The target is an NTP transferase domain-containing protein from Aminipila.

Target sequence: MKNRINMILLAAGNSRRFGSNKLLTEYNGKLLYQYTFDIVAKVSQWLTNNKVDYSIYTVSQYKEILIQAEKNNYAAIENHKPEQGIAYSIKLGIESHSDFTQNTAALTPYEREKYLFFVCDQPLLRSESVIDLISVYLNSDKSMGCLSYKNRMGNPCIFDDECIPDLLKLKGDKGGKKIILQNQSNTLTVQVEDEKELFDVDDIADFKKLHEFGRKNSPTK

Starting minibinder: VRLTESQRQQLLMAFGEFRRELRRLFRRRGGYGYRDVRRFYSTPEYRRAFRRFLRRYRRILRQ

A model of the two together, with the target as the first chain:
Amino acid sequence: MKNRINMILLAAGNSRRFGSNKLLTEYNGKLLYQYTFDIVAKVSQWLTNNKVDYSIYTVSQYKEILIQAEKNNYAAIENHKPEQGIAYSIKLGIESHSDFTQNTAALTPYEREKYLFFVCDQPLLRSESVIDLISVYLNSDKSMGCLSYKNRMGNPCIFDDECIPDLLKLKGDKGGKKIILQNQSNTLTVQVEDEKELFDVDDIADFKKLHEFGRKNSPTK
Amino acid sequence: VRLTESQRQQLLMAFGEFRRELRRLFRRRGGYGYRDVRRFYSTPEYRRAFRRFLRRYRRILRQ
């Protein structure tokens, strides 16, 4: 069975509650979005070492992020309608991978494309947790999966290509977690050790919480 | 062949719905291995699902 992990980096939020380009704001000397790019680089190295095919797509309205995506040899997908919310970014990522002119007669029920969605505002996410999610998910027969801490589900989320109809029906600021919450019996969850890995930054108050976490767990670099 | 944005969206939906149906039918038969996949292609359920998908696929391409 051939599995392909299509990593979709969602870096196009308007940050209305934040008041500026939160992804281009520094935390501990790095821009917020760069933490996710570093995770993806480590995850892709693990996929290479384990002979798992993958592709990386970055969806953004920000030229700086698109330029960096190109430098990393990730597909850079410009979102010209960021006001349409995260659902539009998800659609762009899925559409950018698809090629419908190829022969479809060989589709099998167990040959599966997987779509792994990252939000770029989780600076405390660990690559080990993402690798655990991928590894456990590929050995399951569940159609979707996510990270969790106790009963709280969070990003990243991974979906089998059979979930594309549900993903395409998302609207506005509803992301893949909406589908997960509506389909919990068909969802694989992988526990993280620290709930801070699931912490995402939406406003200034979240940044204050992030600095409180940083004082306790400051990186050595 | 150059597809319109509308055609790409409809094809993406059609493929996704077809894969979902195939996976549901395959699970109902308890299939997990390659040998089970080969037998699945011979079933009336698969053939009906595939014919429905092909009609939809061709209709989208004619738009």
């Amino acid at each position: 069975m051939k599995n392909r992990i299509n990593m979709i980096l969602l870096a196009a939020g308007n940050s209305r509650r934040f008041g500026s380009n939160k992804l281009l704001t520094e935390y501990n000397g790095k821009l917020l979005y760069q933490y996710t790019f570093d995770i993806v680089a480590k995850v892709s190295q693990w996929l290479t070492n384990n002979k798992v095919d993958y592709s990386i797509y970055t969806v953004s309205q920000y030229k700086e992020i698109l330029i960096q995506a190109e430098k990393n040899n990730y597909a850079a997908i410009e979102n010209h309608k960021p006001e349409q919310g995260i659902a539009y970014s998800i659609k762009l990522g899925i559409e950018s991978h698809s090629d419908f002119t190829q022969n479809t007669a060989a589709l099998t029920p167990y040959e599966r494309e997987k779509y792994l969605f990252f939000v770029c505002d989780q600076p405390l996410l660990r690559s080990e947790s993402v690798i655990d999610l991928i590894s456990v998910y590929l050995n399951s027969d569940k159609s979707m999966g996510c990270l969790s801490y106790k009963n709280r589900m969070g990003n990243p989320c991974i979906f089998d290509d059979e979930c594309i109809p549900d993903l395409l029906k998302l609207k506005g600021d509803k992301g893949g977690k909406k589908i997960i919450l509506q389909n919990q019996s068909n969802t694989l969850t992988v526990q993280v050790e620290d709930e801070k890995e699931l912490f995402d930054v939406d406003d200034i108050a979240d940044f204050k919480k992030l600095h409180e976490f940083g004082r306790k767990n400051s990186p050595t670099k | 062949v150059r597809l319109t944005e509308s055609q790409r969206q409809q094809l993406l939906m059609a493929f996704g719905e077809f894969r979902r149906e195939l996976r549901r039918l395959f699970r109902r038969r308890g299939g997990y291995g390659y040998r089970d996949v080969r037998r699945f292609y011979s079933t009336p359920e698969y053939r009906r699902a595939f014919r429905r998908f092909l009609r939809r696929y061709r209709r989208i391409l004619r738009q």

Every structure and binding outcome here was computed, and none was measured in an experiment.

## Step 1: Positions 16 and 27

The G16P/R27V variant was predicted to associate less readily than the starting design, which was the first template. In binder helix 1, G16 had only grazed target D161, E162 and P165, and R27 target D141 and E162. The variant could not be placed reliably. Proline tends to disrupt helices and valine gives up a charge beside acidic residues, so either could have been responsible.

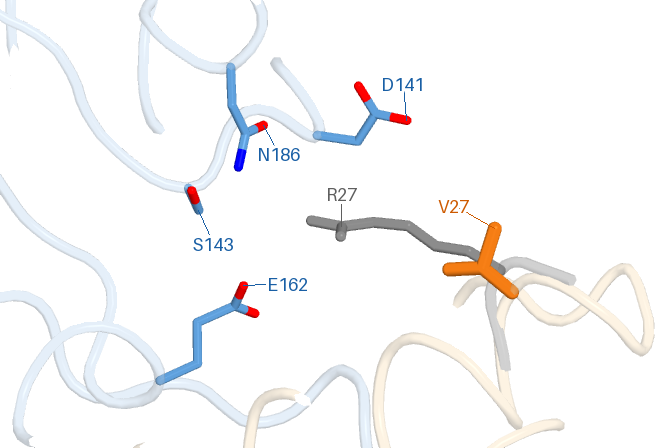
R27V laid onto the template's pose near target D141 and E162, with the old side chain gray, the new one orange and target residues blue. Each close-up shows one of several predicted models, with close polar atoms joined by dashes; the description keeps to bonds found in a majority of the models.

## Step 2: Positions 23 and 26

The binder was changed by R23M/F26K, and predicted binding suffered. In helix 1, R23 had formed salt bridges with target D160 and E162, despite the like-charged target R112 nearby, while F26 lay against target P109. No dependable pose emerged. Losing the charge pairing or putting lysine on a nonpolar contact might each explain that.

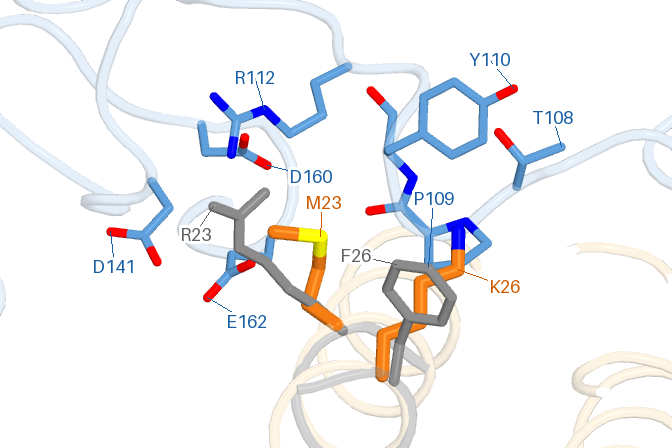
R23M/F26K laid onto the template's pose, with target P109, R112, D160 and E162.

## Step 3: Position 12

Built from the same template, L12Y was the weaker binder in the prediction. L12, in helix 1, had nestled against target I94, F100 and L168, and with tyrosine the binding mode became uncertain. That hydrophobic patch probably had little room for a larger ring with a polar tip.

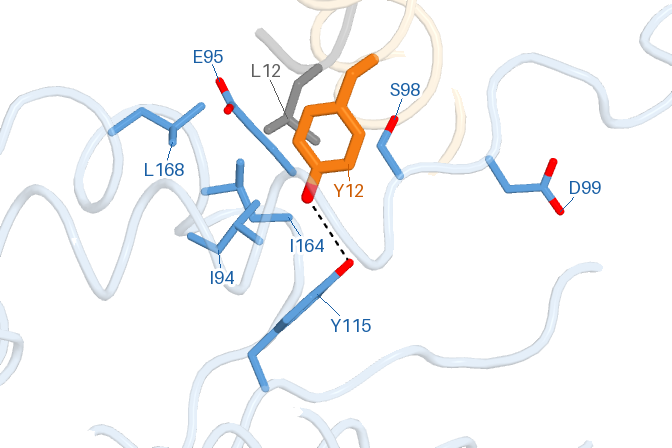
L12Y with target I94, E95, I164 and L168.

## Step 4: Positions 3 and 17

With L3Y/E17K, interaction with the target was predicted to be disfavoured. L3, in the binder's opening loop, had no consistent contact, while E17 in helix 1 rested on target P165. The variant found no convincing placement. The charge reversal at a contact position was a plausible cause, but it was not isolated.

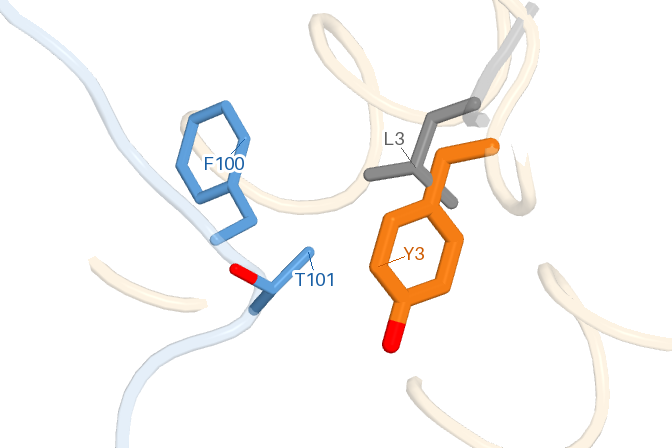
L3Y laid onto the template's pose, with target F100 and T101.

## Step 5: Position 23

R23Q came out as probably a worse binder, going by the computation. Glutamine could still hydrogen bond, but could not replace arginine's salt bridges with target D160 and E162, and the pose became unreliable. This single edit suggested that the attraction to those acids outweighed any repulsion from target R112.

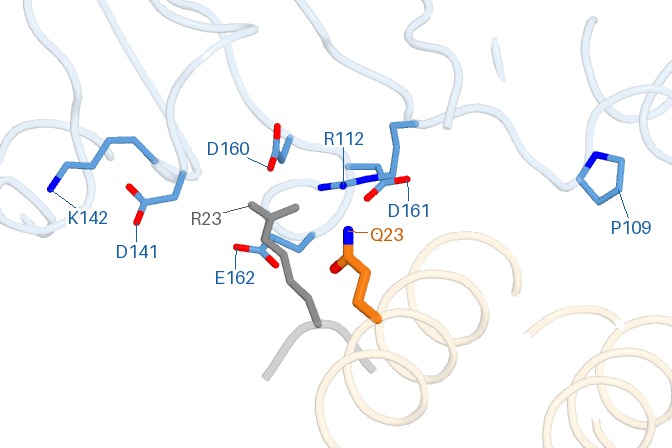
R23Q with target R112, D160, D161 and E162.

## Step 6: Position 17

Put simply, E17T made the modelled binder stick less tightly. Glutamate had leaned on target P165, whereas the threonine variant had no clear docking position. A short, beta-branched side chain may have reached the proline poorly or suited the helix less well.

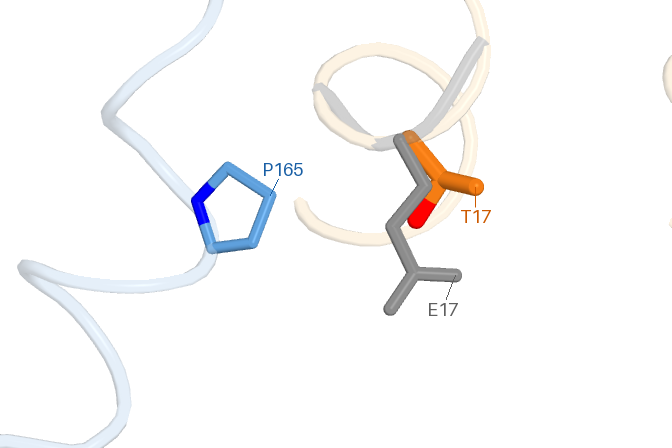
E17T laid onto the template's pose beside target P165.

## Step 7: Positions 18 and 23

The F18H/R23I variant was expected to associate less readily than the template. F18, in helix 1, had touched target L107, and R23 had paired with the target's acids. No trustworthy complex resulted. Removing that arginine's charge had already been costly alone, so this said little about histidine at 18.

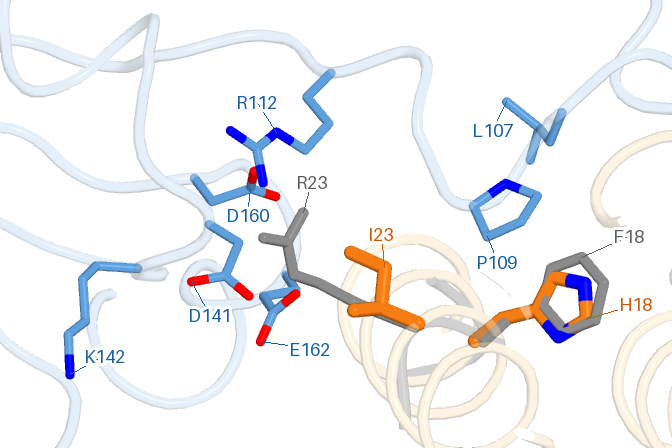
F18H/R23I laid onto the template's pose, with target L107, D160 and E162.

## Step 8: Position 26

The next edit was F26M, and predicted binding improved. Where phenylalanine had met target P109, methionine met target M1. Elsewhere, binder L3 gained contact with target T101, binder F15 with target I164, and binder Y41 with target Y110. The flexible, still nonpolar side chain may have let the whole binder settle better. This variant became the template.

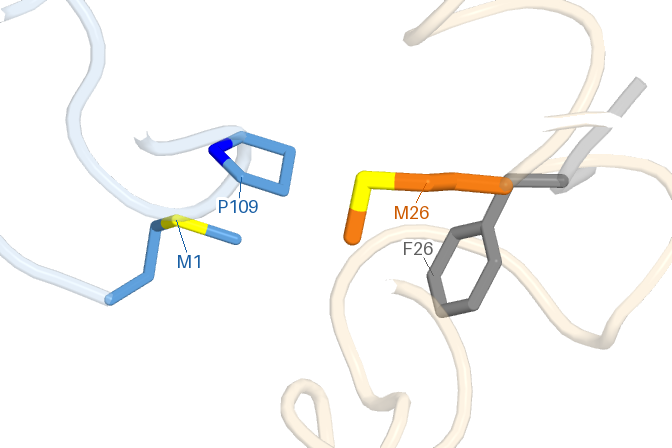
F26M with target M1 and P109.

## Step 9: Position 57

Made on the new template, Y57F was computed to be a far weaker binder. Y57, in helix 3, had lain against target F100 and T101 and hydrogen bonded to their backbone. With phenylalanine, the pose was no longer credible. Only the hydroxyl had gone, which pointed to those hydrogen bonds as an anchor.

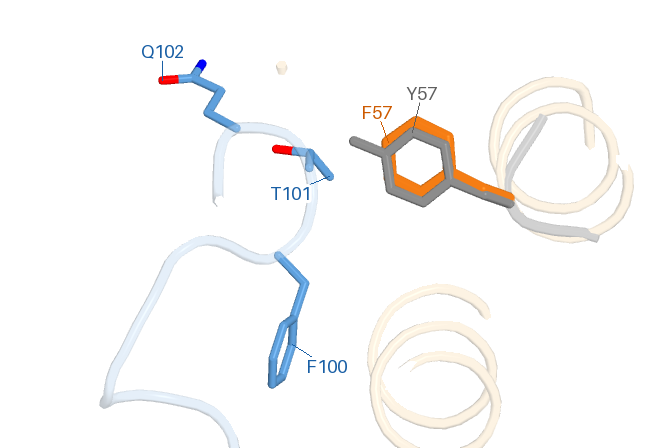
Y57F laid onto the template's pose, with target F100, T101 and Q102.

## Step 10: Positions 17 and 22

Under E17V/L22I, the predicted interaction was strongly disfavoured. These helix 1 residues had each rested on a target proline, E17 on P165 and L22 on P109, and the variant could not be docked with any certainty. Both replacements were beta-branched and may have strained the helix or the fit, though their shares could not be separated.

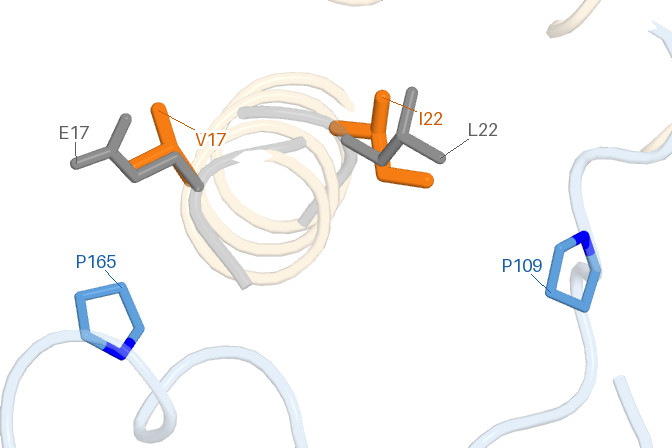
E17V/L22I with target P109 and P165.

## Step 11: Positions 18 and 20

F18H/R20M was modelled as probably a much worse binder. F18 had no lasting contact in this template. R20, also in helix 1, had a salt bridge to target D166, a hydrogen bond to the backbone of target E162, and packing against E162 and P165. The variant lacked a reliable pose. Methionine could replace neither polar link, making it the likelier culprit.

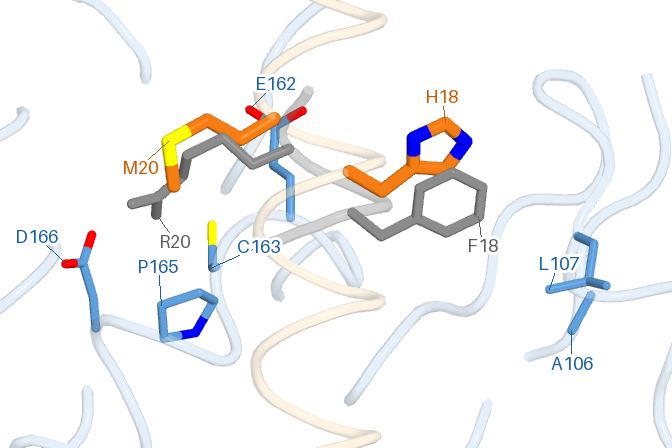
F18H/R20M with target L107, E162, P165 and D166.

## Step 12: Positions 8 and 9

In short, R8T/Q9F was predicted to make the binder stick much less tightly. Early in helix 1, R8 had formed a salt bridge with target E95, while Q9 just brushed target K91, E95 and L168. No well-defined complex remained. The lost charge pair, or a bulky ring at this largely polar edge, could have been to blame.

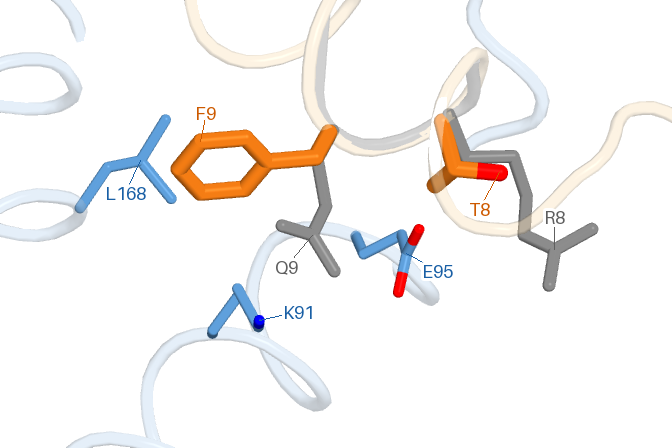
R8T/Q9F laid onto the template's pose, with target K91, E95 and L168.

## Step 13: Position 46

The Y46V variant was predicted to associate far less readily than the template. Y46, in helix 3, had packed against target P109, and with valine the placement became doubtful. Aromatic rings stack well on proline, and valine was probably too short to fill that space or support the neighbouring binder helices.

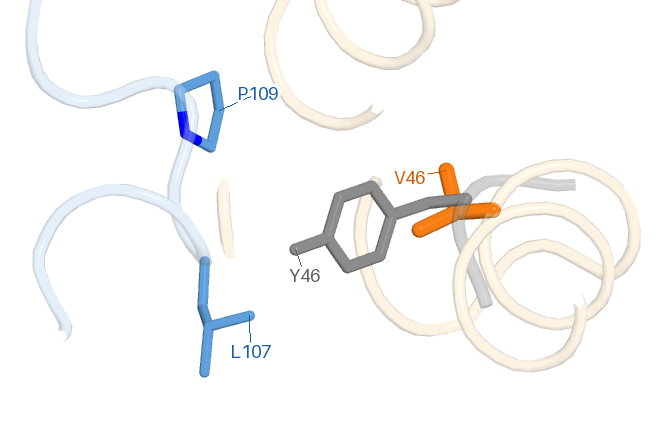
Y46V with target L107 and P109.

## Step 14: Position 53

The binder was changed by F53Y, which enhanced predicted binding. Neither residue at this helix 3 position held a persistent target contact. Elsewhere, binder E5 came near the like-charged target E95, and binder R23 lost its salt bridge to target D160. The contacts did not explain the gain. The variant became the template, carrying F26M/F53Y.

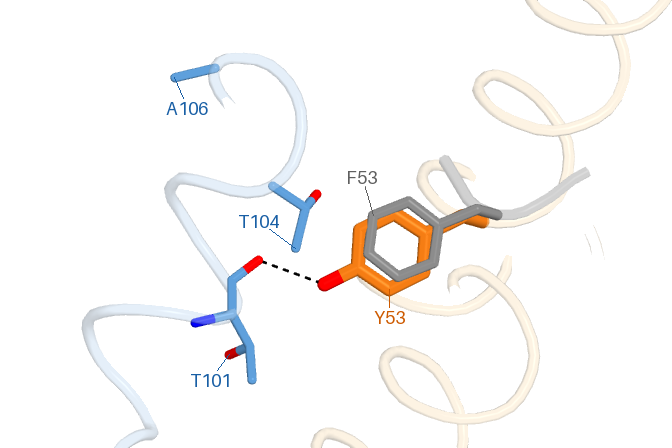
F53Y with target T101, T104 and A106.

## Step 15: Positions 9 and 15

Built on that template, Q9S/F15H was much the weaker binder in the prediction. In helix 1, Q9 had been hydrogen bonding to target E95, which serine hardly reached. F15 had packed against target D161 and I164, whereas histidine only hydrogen bonded to D161. Binder R23 regained target D160, but binder R20 lost its packing on target P165, and binder R27 its salt bridge to target E162. The new polar links apparently did not repay these losses, though neither edit was isolated.

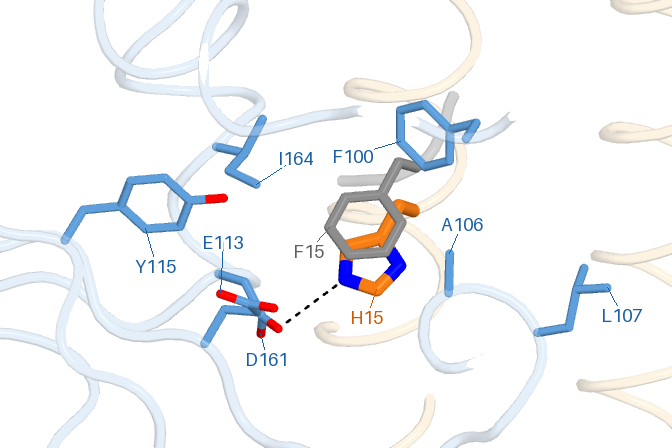
F15H with target F100, D161 and I164.

## Step 16: Position 26

With M26I, the modelled interaction was essentially unaffected. Methionine had no regular target contact by now, and isoleucine made none either. Binder R23 recovered its bridge to target D160 and binder E5 moved away from target E95, without net benefit. Either aliphatic side chain seemed tolerable, and the template kept methionine.

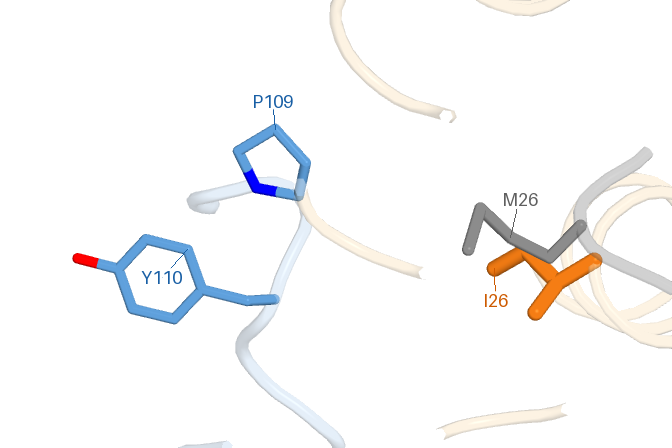
M26I with target P109 and Y110.

## Step 17: Positions 18 and 50

F18H/F50V was computed to be probably a better binder. Neither phenylalanine had kept a stable target contact. Now H18 in helix 1 hydrogen bonded to the backbone of target A106, and V50 in helix 3 packed against target L107. Binder Y57 gained packing on target T101, and binder E5 left target E95. Binder R23 regained target D160, though it also approached the like-charged target K114.

Smaller side chains may have let this stretch of the target sit closer, but neither edit could be credited alone. F18H had earlier appeared only alongside the loss of R20 or R23, which plausibly accounted for those setbacks. Both edits were kept.

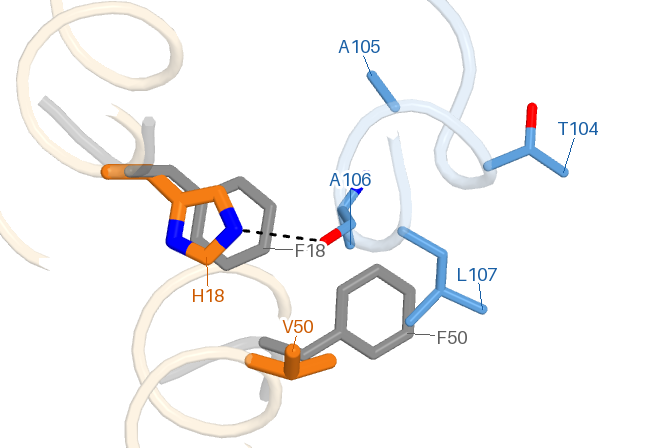
F18H/F50V with target A105, A106 and L107.

## The resulting design

The best design overall carried F18H/F26M/F50V/F53Y. Its predicted binding was far better than the start's, and its interface was modelled with confidence.

Final sequence: VRLTESQRQQLLMAFGEHRRELRRLMRRRGGYGYRDVRRFYSTPEYRRAVRRYLRRYRRILRQ

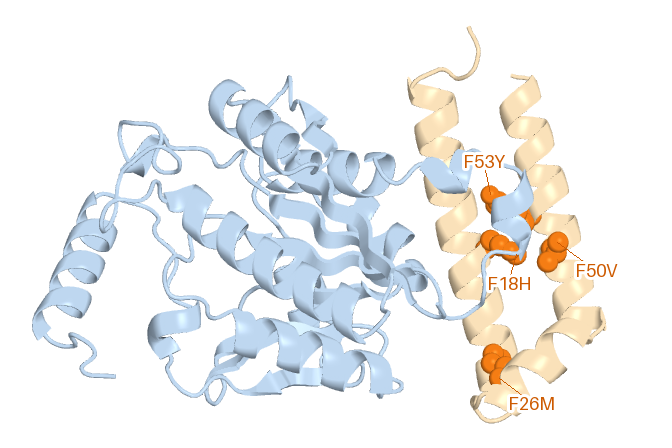
The final complex, with the target pale blue, the binder pale orange and side chains that differ from the start as orange spheres.

## What this target wants

The predictions favoured a binder whose helix 1 combined hydrophobic and positive side chains. Binder L11, L12, M13 and F15 together covered target I94, F100, I164, P165 and L168, with leucine preferred to tyrosine at 12. Binder R19, R20, R23 and R27 paired with the target's acidic D160, D161, E162 and D166. The evidence for keeping arginine was most direct at 23. Glutamate at 17, against target P165, outperformed every variant that replaced it.

Along the target stretch from T101 to Y110, the predictions favoured backbone hydrogen bonds and nonpolar packing. Binder Y57 needed its hydroxyl, Y46 did far better than valine, and H18 with V50 suited target A106 and L107. In the final model, binder Y53 also touched target A106, while binder M26, Y32, V37 and Y41 surrounded target Y110.

The computed results argued against neutralising the interface arginines, enlarging L12, putting beta-branched residues at 17, or trimming the tyrosines at 46 and 57. Proline at 16, the R8T/Q9F pair and the Q9S/F15H pair also looked unpromising, though those edits were only tested in combination.